The target is the copper chaperone PCu(A)C from Parvularcula.

Target sequence: MTLTYRIAKPMALCALLLAACGEAEVSSPAAAPLGSVGEAGAAIRVLDGRVRPMADGVSGTAGYLRITSDQDDAVISARSPLFKAVEVHEMKEADGVMRMRPVPRLPLPAGETVSLEPEGTHLMLIGADESLREGDSVPVTLTFESGQSLTLTLPVEEGR

Starting binder, the first incumbent: DDEDFVEFYFDLFEDIYEIYKKNPSASELLAKIAKQMLITLEKYGGKVLSEEEYKELRDEFIFLYFYLKEKIKR

Co-folded model of the target and the binder:
Amino acid sequence: MTLTYRIAKPMALCALLLAACGEAEVSSPAAAPLGSVGEAGAAIRVLDGRVRPMADGVSGTAGYLRITSDQDDAVISARSPLFKAVEVHEMKEADGVMRMRPVPRLPLPAGETVSLEPEGTHLMLIGADESLREGDSVPVTLTFESGQSLTLTLPVEEGR
Amino acid sequence: DDEDFVEFYFDLFEDIYEIYKKNPSASELLAKIAKQMLITLEKYGGKVLSEEEYKELRDEFIFLYFYLKEKIKR
Repeated sequence: MTLTYRIAKPMALCALLLAACGEAEVSSPAAAPLGSVGEAGAAIRVLDGRVRPMADGVSGTAGYLRITSDQDDAVISARSPLFKAVEVHEMKEADGVMRMRPVPRLPLPAGETVSLEPEGTHLMLIGADESLREGDSVPVTLTFESGQSLTLTLPVEEGR
Repeated sequence: DDEDFVEFYFDLFEDIYEIYKKNPSASELLAKIAKQMLITLEKYGGKVLSEEEYKELRDEFIFLYFYLKEKIKR
């Protein structure tokens, strides 16, 4: 019985989620986005995100986030006072070789969640003056092609 | 010289990625290797590499290290 539903083998138990849907949302707006800018219908929201702790002796790290925009837009720059540079990068395969390359313009198609993830597009946070440990926070400011700007506080987390 | 250093790092990046693809359970060991290459690069890379070469290798191995660390989480 563990076949197509890794989750629910049962039947109606899952179907009776009744309550979960409404109550969870109401009782826990702690699921608010990490940050947002703009009015409804033209908002940009970062749903979640994190930065990885830096290894001793290394002055850079990676960051991940999920972002959505009500209208077509793009991330065109990123910065943090804790780093000399923050860049959007992606892995690309060329001729069977995996290479990382900068993404100077990251499109945000209207209504779609764009995910920066370990296996794809990601933030590179480079040239830190101090080490970062789990539990710390990193301010990151994103600038958008629309002219909007959003400052986030990303938690430093070991991994997920 | 710097060409040998750069080539070694690129070859190692490819080797680690290929080994991981064939043996995903080795991700923890491979992440430790990638971390050591970053530490070595931070200590000695500036002595033998141009700024551009150093930045490229650093950024690639930062990605590789954290990519592999995500694979050992359970």

All structures and binding effects described here were computed; none was measured.

## Mutant 1: I62K and F66L

Swapped into the incumbent, the I62K and F66L edits were predicted to impair binding to the target severely, so the incumbent stayed. Both positions lie on the binder's helix 3. I62 had packed against G60, T61 and M124 of the target, and F66 against the target's R52, T61 and A62. In the mutant, neither K62 nor L66 had a position the model could place with confidence. A plausible reason is that a full positive charge suited the space beside M124 poorly, though the pair was not separated.

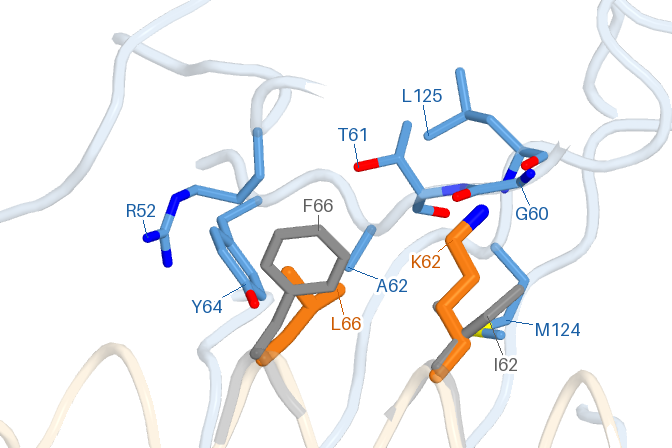
I62K and F66L near target residues R52, G60, T61, A62, Y64, M124 and L125, with the old side chains gray, the new ones orange and the target's residues blue. Throughout, dashed lines are the polar contacts of just the one model drawn; the description keeps to bonds found in a majority of the models.

## Mutant 2: Y17W and K71Y

With Y17W and K71Y, this binder was predicted to grip the target worse, and the incumbent was kept. Y17, on helix 1, had rested against the target's M98, and W17 did the same. K71, near the end of helix 3, had packed against the target's E119 and formed a salt bridge with it; Y71 made no lasting contact. The binder's K69 also lost its salt bridge with E158 of the target, along with an unfavorable closeness to R52. The likely cost was the loss of positive charge opposite E119, since tyrosine is neutral.

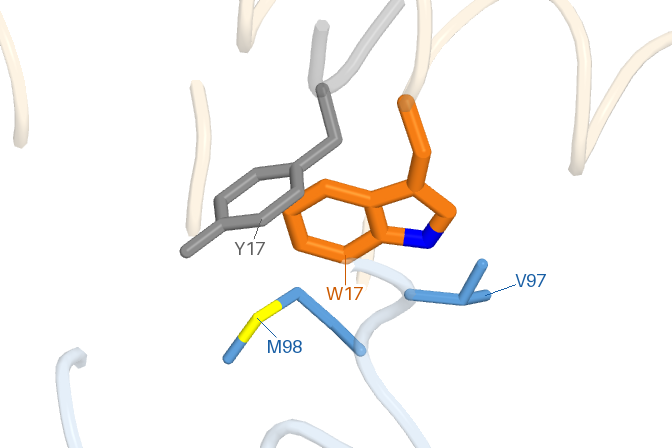
Y17W beside target residues V97 and M98.

## Mutant 3: I62Y and F66L

For I62Y with F66L, the predicted direction of binding to the target was downward, and the incumbent stood. Y62 was far from idle: it packed against V58, G60 and M124 of the target and hydrogen-bonded to the backbone of S59 and G60. L66 still touched the target's T61 and A62 but no longer R52, and the binder's E42 lost its packing on V58. Leucine's smaller, non-aromatic side chain may have covered this patch less well than phenylalanine. The contacts do not show which edit did more harm.

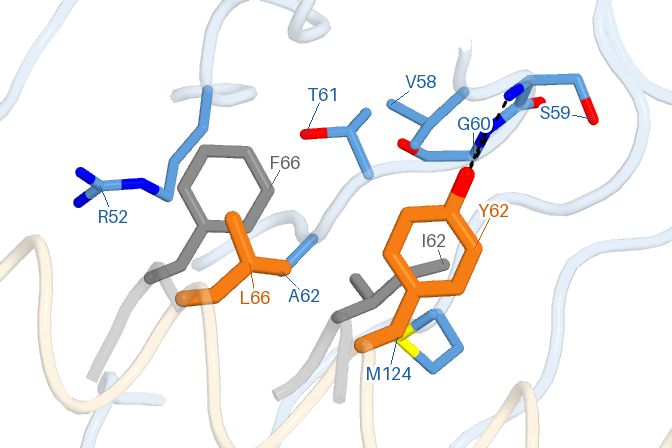
I62Y and F66L near target residues R52, V58, S59, G60, T61, A62 and M124.

## Mutant 4: F63M and K71E

Swapped into the incumbent, the F63M and K71E edits were predicted to impair binding to the target, and neither was carried forward. F63, on helix 3, had packed against M91, M100 and H122 of the target. K71 had paired with the target's E119. Neither M63 nor E71 settled into a reliable modelled position. At position 71 the chemistry is simple: the edit put a negative charge where a positive one had faced an acidic residue, which probably replaced attraction with repulsion. How much F63M added cannot be told from this pair.

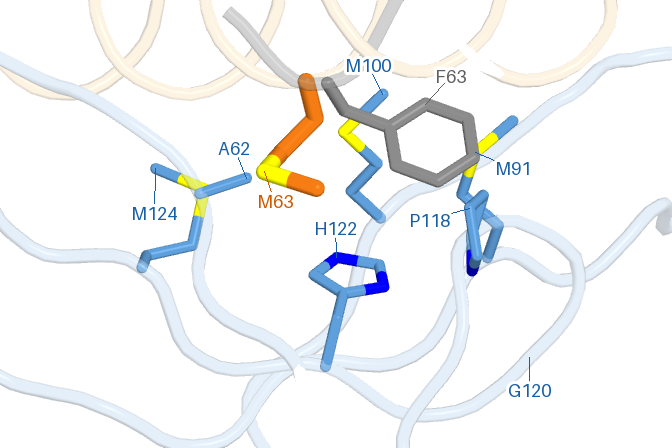
F63M near target residues A62, M91, M100, P118, G120, H122 and M124.

## Mutant 5: F66E and E70D

With F66E and E70D, this binder was predicted to grip the target worse, so the incumbent remained. The two residues sit a turn apart on helix 3. F66 had covered the target's R52, T61 and A62, while E70 had formed salt bridges with R50 and R52 and packed against P118. Neither new side chain had a dependable place in the model. E66 exchanged a nonpolar aromatic ring for a charged group, which probably gave up packing on A62 and its neighbors. E70D kept the charge on a shorter side chain, and its own effect was not isolated.

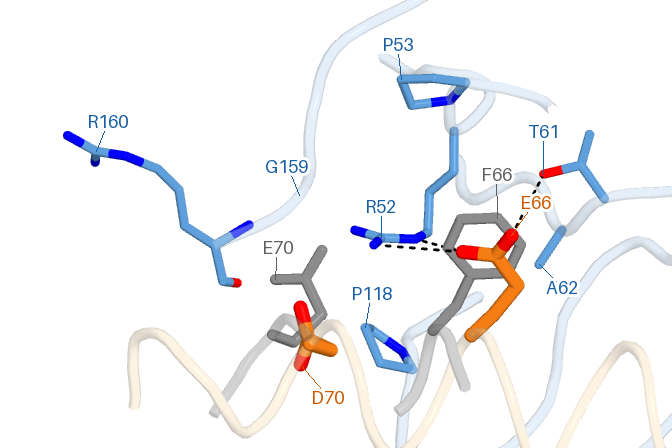
F66E and E70D near target residues R52, P53, T61, A62, P118, G159 and R160.

## Mutant 6: D59W and Y67R

For D59W with Y67R, the predicted direction of binding to the target was downward, and the incumbent was unchanged. D59, on helix 3, had sat near the target's E87, an unfavorable meeting of two negative charges. Y67, farther along the helix, had packed against E119 of the target. The model could not fix either replacement in place. On charge alone, both edits might have seemed helpful: one removed a repulsion, and the other set an arginine near an acidic residue. The contacts therefore do not explain the result, beyond the loss of Y67's packing.

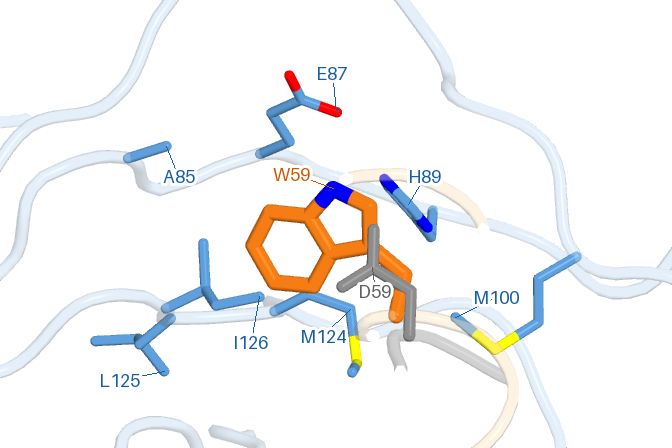
D59W near target residues A85, E87, H89, M100, M124, L125 and I126.

## Mutant 7: G46K and E60Y

Swapped into the incumbent, the G46K and E60Y edits were predicted to boost binding to the target, and the mutant became the new incumbent. Position 46, on helix 2, had no steady contact with the target before or after. On helix 3, E60 had formed a salt bridge with the target's R99; Y60 instead packed against M91 and M100 and hydrogen-bonded to the backbone of M100. The binder's F13 and F63 also gained contact with M98. Tyrosine probably suited this methionine-rich surface because it pairs an aromatic ring with a polar hydroxyl, but G46K was not tested apart from it.

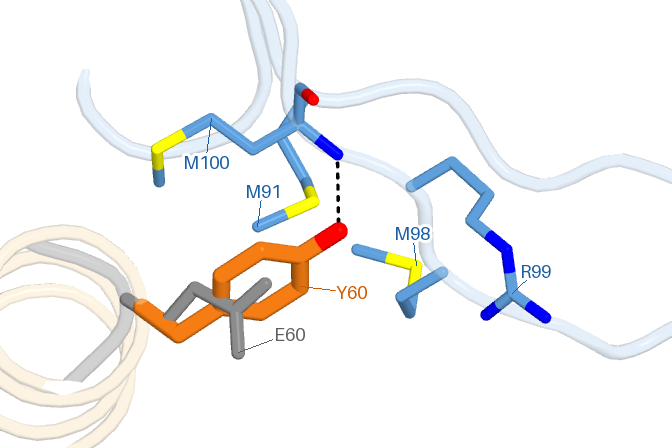
E60Y near target residues M91, M98, R99 and M100.

## Mutant 8: K35R and F63W

With K35R and F63W, this binder was predicted to grip the target better, and both edits were carried forward. On helix 2, R35 kept K35's packing on the target's A55 and added a hydrogen bond to the backbone of D56. On helix 3, W63 held the contacts F63 had made with M91, M98, M100 and H122, and gained a hydrogen bond to the backbone of P118. Nearby, the binder's Y67 came to pack on P118, while K71 lost its packing on E119. The gain may reflect the added polar contacts, made without giving up existing packing; the edits' shares are unknown.

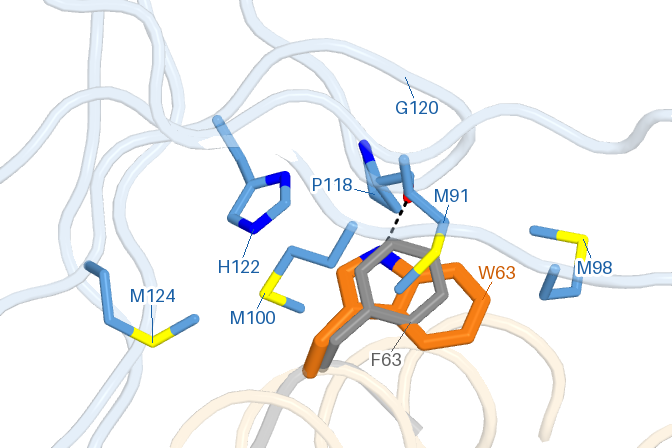
F63W near target residues M91, M98, M100, P118, G120, H122 and M124.

## Mutant 9: Y60F and E70W

For Y60F with E70W, the predicted direction of binding to the target was downward, and the incumbent stayed. F60 packed more widely than Y60, reaching M91, M98, R99 and M100 of the target, but lost the hydrogen bond to the backbone of M100. W70 packed on P118 and E119, yet gave up E70's salt bridges with R50 and R52. More packing thus came with weaker prospects. The likely reason is that neither new side chain could replace the polar contacts it removed.

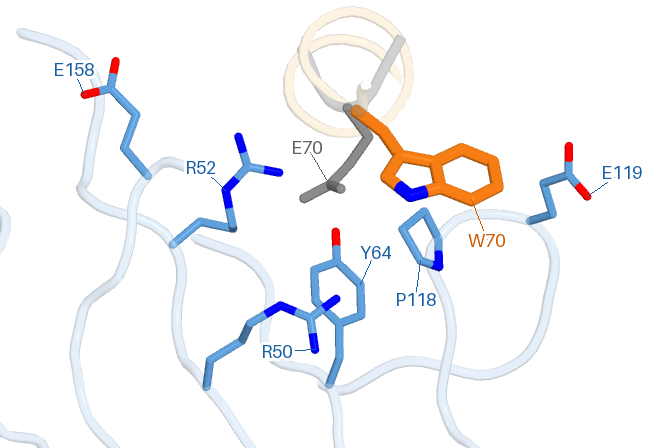
E70W near target residues R50, R52, Y64, P118, E119 and E158.

## Mutant 10: F13Y and Y65E

Swapped into the incumbent, the F13Y and Y65E edits were predicted to leave binding to the target about the same, so the incumbent was retained. On helix 1, F13 had packed against the target's M98; Y13 hydrogen-bonded to that residue's backbone instead. On helix 3, Y65 had touched A55, a contact E65 did not keep. Elsewhere, the binder's E14 and Y17 gained packing on V97 and E42 a hydrogen bond to the backbone of S59, while Y60 lost M91. Small gains and losses may simply have balanced.

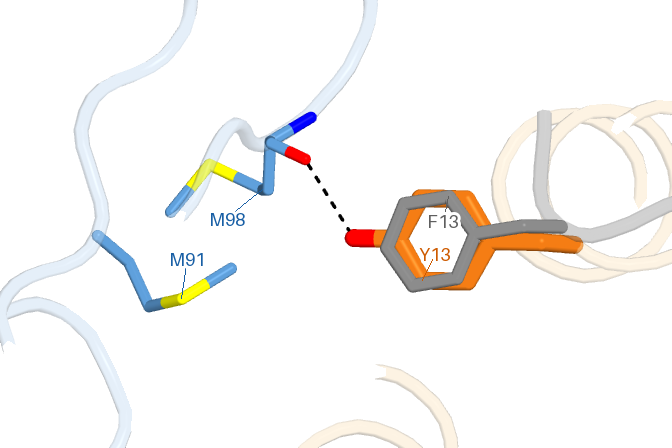
F13Y near target residues M91 and M98.

## Mutant 11: R58Q and Y65F

With R58Q and Y65F, this binder was predicted to grip the target about the same, and the incumbent was kept. Both residues lie on helix 3. R58 had packed against the target's I126; Q58 made only faint contact with S59 and I126. F65 preserved Y65's packing on A55, which suggests that the tyrosine's hydroxyl mattered little there. Away from the edits, the binder's I39 came to pack on G57, and its K55 formed a salt bridge with E87.

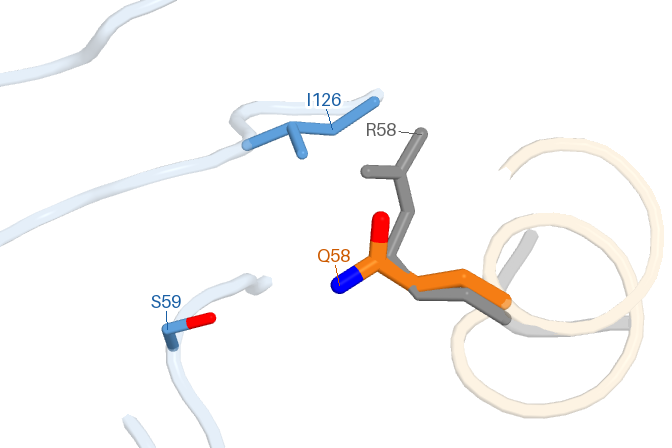
R58Q near target residues S59 and I126.

## Mutant 12: W63F and F66Y

For W63F with F66Y, the predicted direction of binding to the target was neither upward nor downward, and the incumbent stood. F63 kept the packing on M91, M100 and H122 of the target but lost M98 and the hydrogen bond to the backbone of P118. Y66 kept R52, T61 and A62, and added hydrogen bonds to T61 and to the backbone of P53, A55 and G60. The polar contacts gained at 66 may have offset those lost at 63. The binder's R35 and I39 also gained packing, on D56 and G57, while Y67 lost P118.

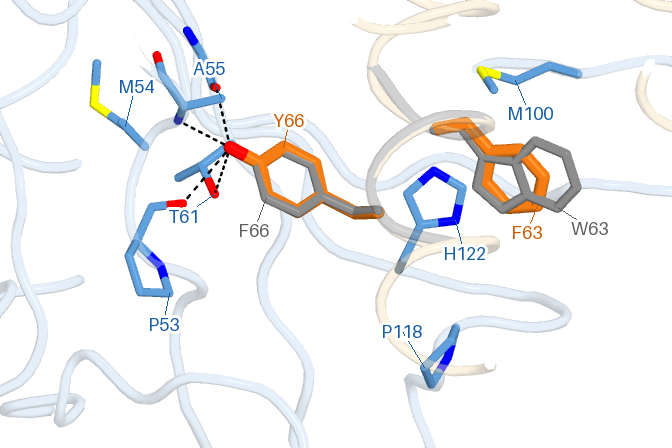
W63F and F66Y near target residues P53, M54, A55, G60, T61, M100, P118 and H122.

## Mutant 13: F13L and F66L

Swapped into the incumbent, the F13L and F66L edits were predicted to impair binding to the target severely, and neither was adopted. L13 lost F13's contact with the target's M98. L66 still packed on R52, T61 and A62, though not P53, and its backbone hydrogen-bonded to R52. The binder's E42 gained a hydrogen bond to S59, while Y67 lost P118. Losing two aromatic rings is a plausible cause, but the contacts alone do not account for so large a drop.

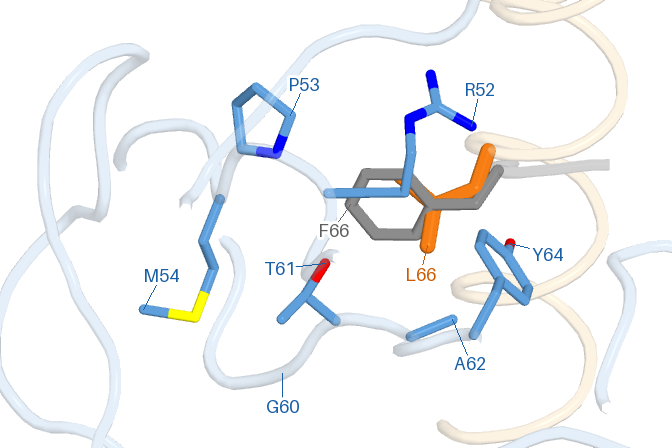
F66L near target residues R52, P53, M54, G60, T61, A62 and Y64.

## Mutant 14: E14Q and Y60F

With E14Q and Y60F, this binder was predicted to grip the target worse, and the incumbent remained. On helix 1, E14 had only brushed G96, V97 and M98 of the target; Q14 hydrogen-bonded to the backbone of G96. On helix 3, F60 again spread over M91, M98, R99 and M100 but lost Y60's hydrogen bond to the backbone of M100. The missing hydroxyl is the likelier source of the loss, though the two edits were not tested separately.

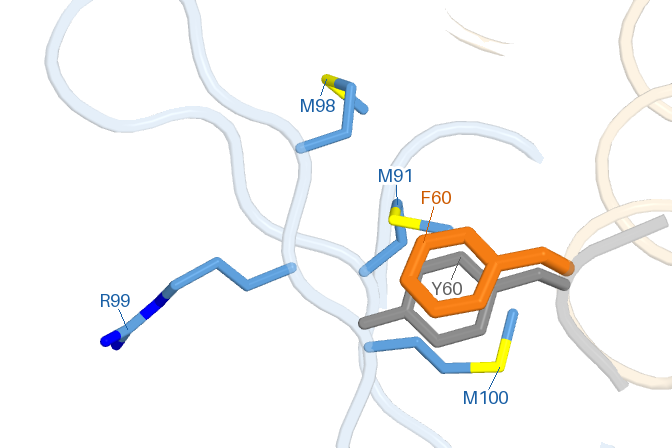
Y60F near target residues M91, M98, R99 and M100.

## Mutant 15: D59N and I62Q

For D59N with I62Q, the predicted direction of binding to the target was upward, by a large margin, and the mutant became the incumbent. On helix 3, D59 had packed on the target's H89 while sitting close to E87; N59 packed on M100 and M124. Q62 gave up I62's packing on T61 and M124, kept G60, and hydrogen-bonded to the backbone of T61 and L125. The binder's R35, I39 and F66 gained packing on D56, G57 and G60. Asparagine probably eased the repulsion from E87 without tryptophan's bulk, but the credit belongs to the pair.

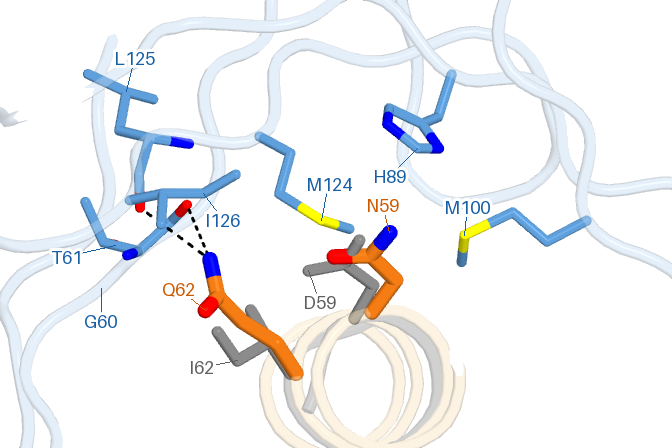
D59N and I62Q near target residues G60, T61, H89, M100, M124, L125 and I126.

## Mutant 16: F5I and V48I

Swapped into the incumbent, the F5I and V48I edits were predicted to impair binding to the target, so the incumbent was kept. Position 5, on helix 1, and position 48, on helix 2, had no steady contact with the target before or after. The binder's N59 lost its packing on M100, and K69 was no longer close to the like-charged R52. These shifts do not clearly explain the decline. An effect on the binder's own packing is possible, but the contacts cannot show it.

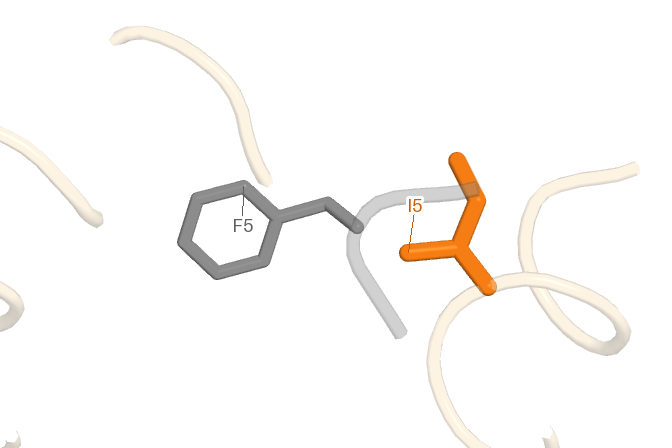
F5I, with the old binder laid onto the new pose and no target residue close enough to be drawn.

## The best design

The overall best was the mutant that introduced D59N and I62Q, which also carried G46K, E60Y, K35R and F63W. It was predicted to bind far better than the starting design.

Final sequence: DDEDFVEFYFDLFEDIYEIYKKNPSASELLAKIARQMLITLEKYGKKVLSEEEYKELRNYFQWLYFYLKEKIKR

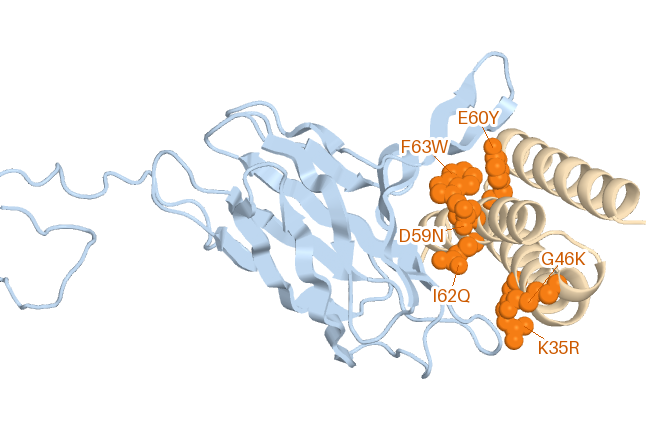
The whole final complex, with the target pale blue, the binder pale orange and the side chains that differ from the start shown as orange spheres.

## What this target wants from a binder

The predictions favor a third helix that carries most of the interface, mixing aromatic packing with well-placed polar groups. Against the target's M91, M98 and M100, they favor tyrosine at 60 and a large aromatic at 63. Phenylalanine at 60 fared worse in both pairs that included it. Position 66 favors an aromatic: tyrosine was tolerated in its pair, while every pair with leucine or glutamate there lost ground.

At 62, neutral glutamine accompanied the largest gain, while lysine and tyrosine appeared in losing pairs. At 59, small, neutral asparagine looks preferable to aspartate near E87 or to bulky tryptophan. Charge should complement the target: glutamate at 70 faces R50 and R52, and lysine at 71 faces E119. Pairs that altered either one fared worse.

Helices 1 and 2 play supporting roles, with F13 and Y17 near M98 and R35 near A55 and D56. Positions 58 and 65 appear more forgiving. The predictions advise against trading polar contacts for packing alone, placing like charges together, or assuming that residues away from the target are free to change. Because the edits came in pairs, these preferences remain provisional.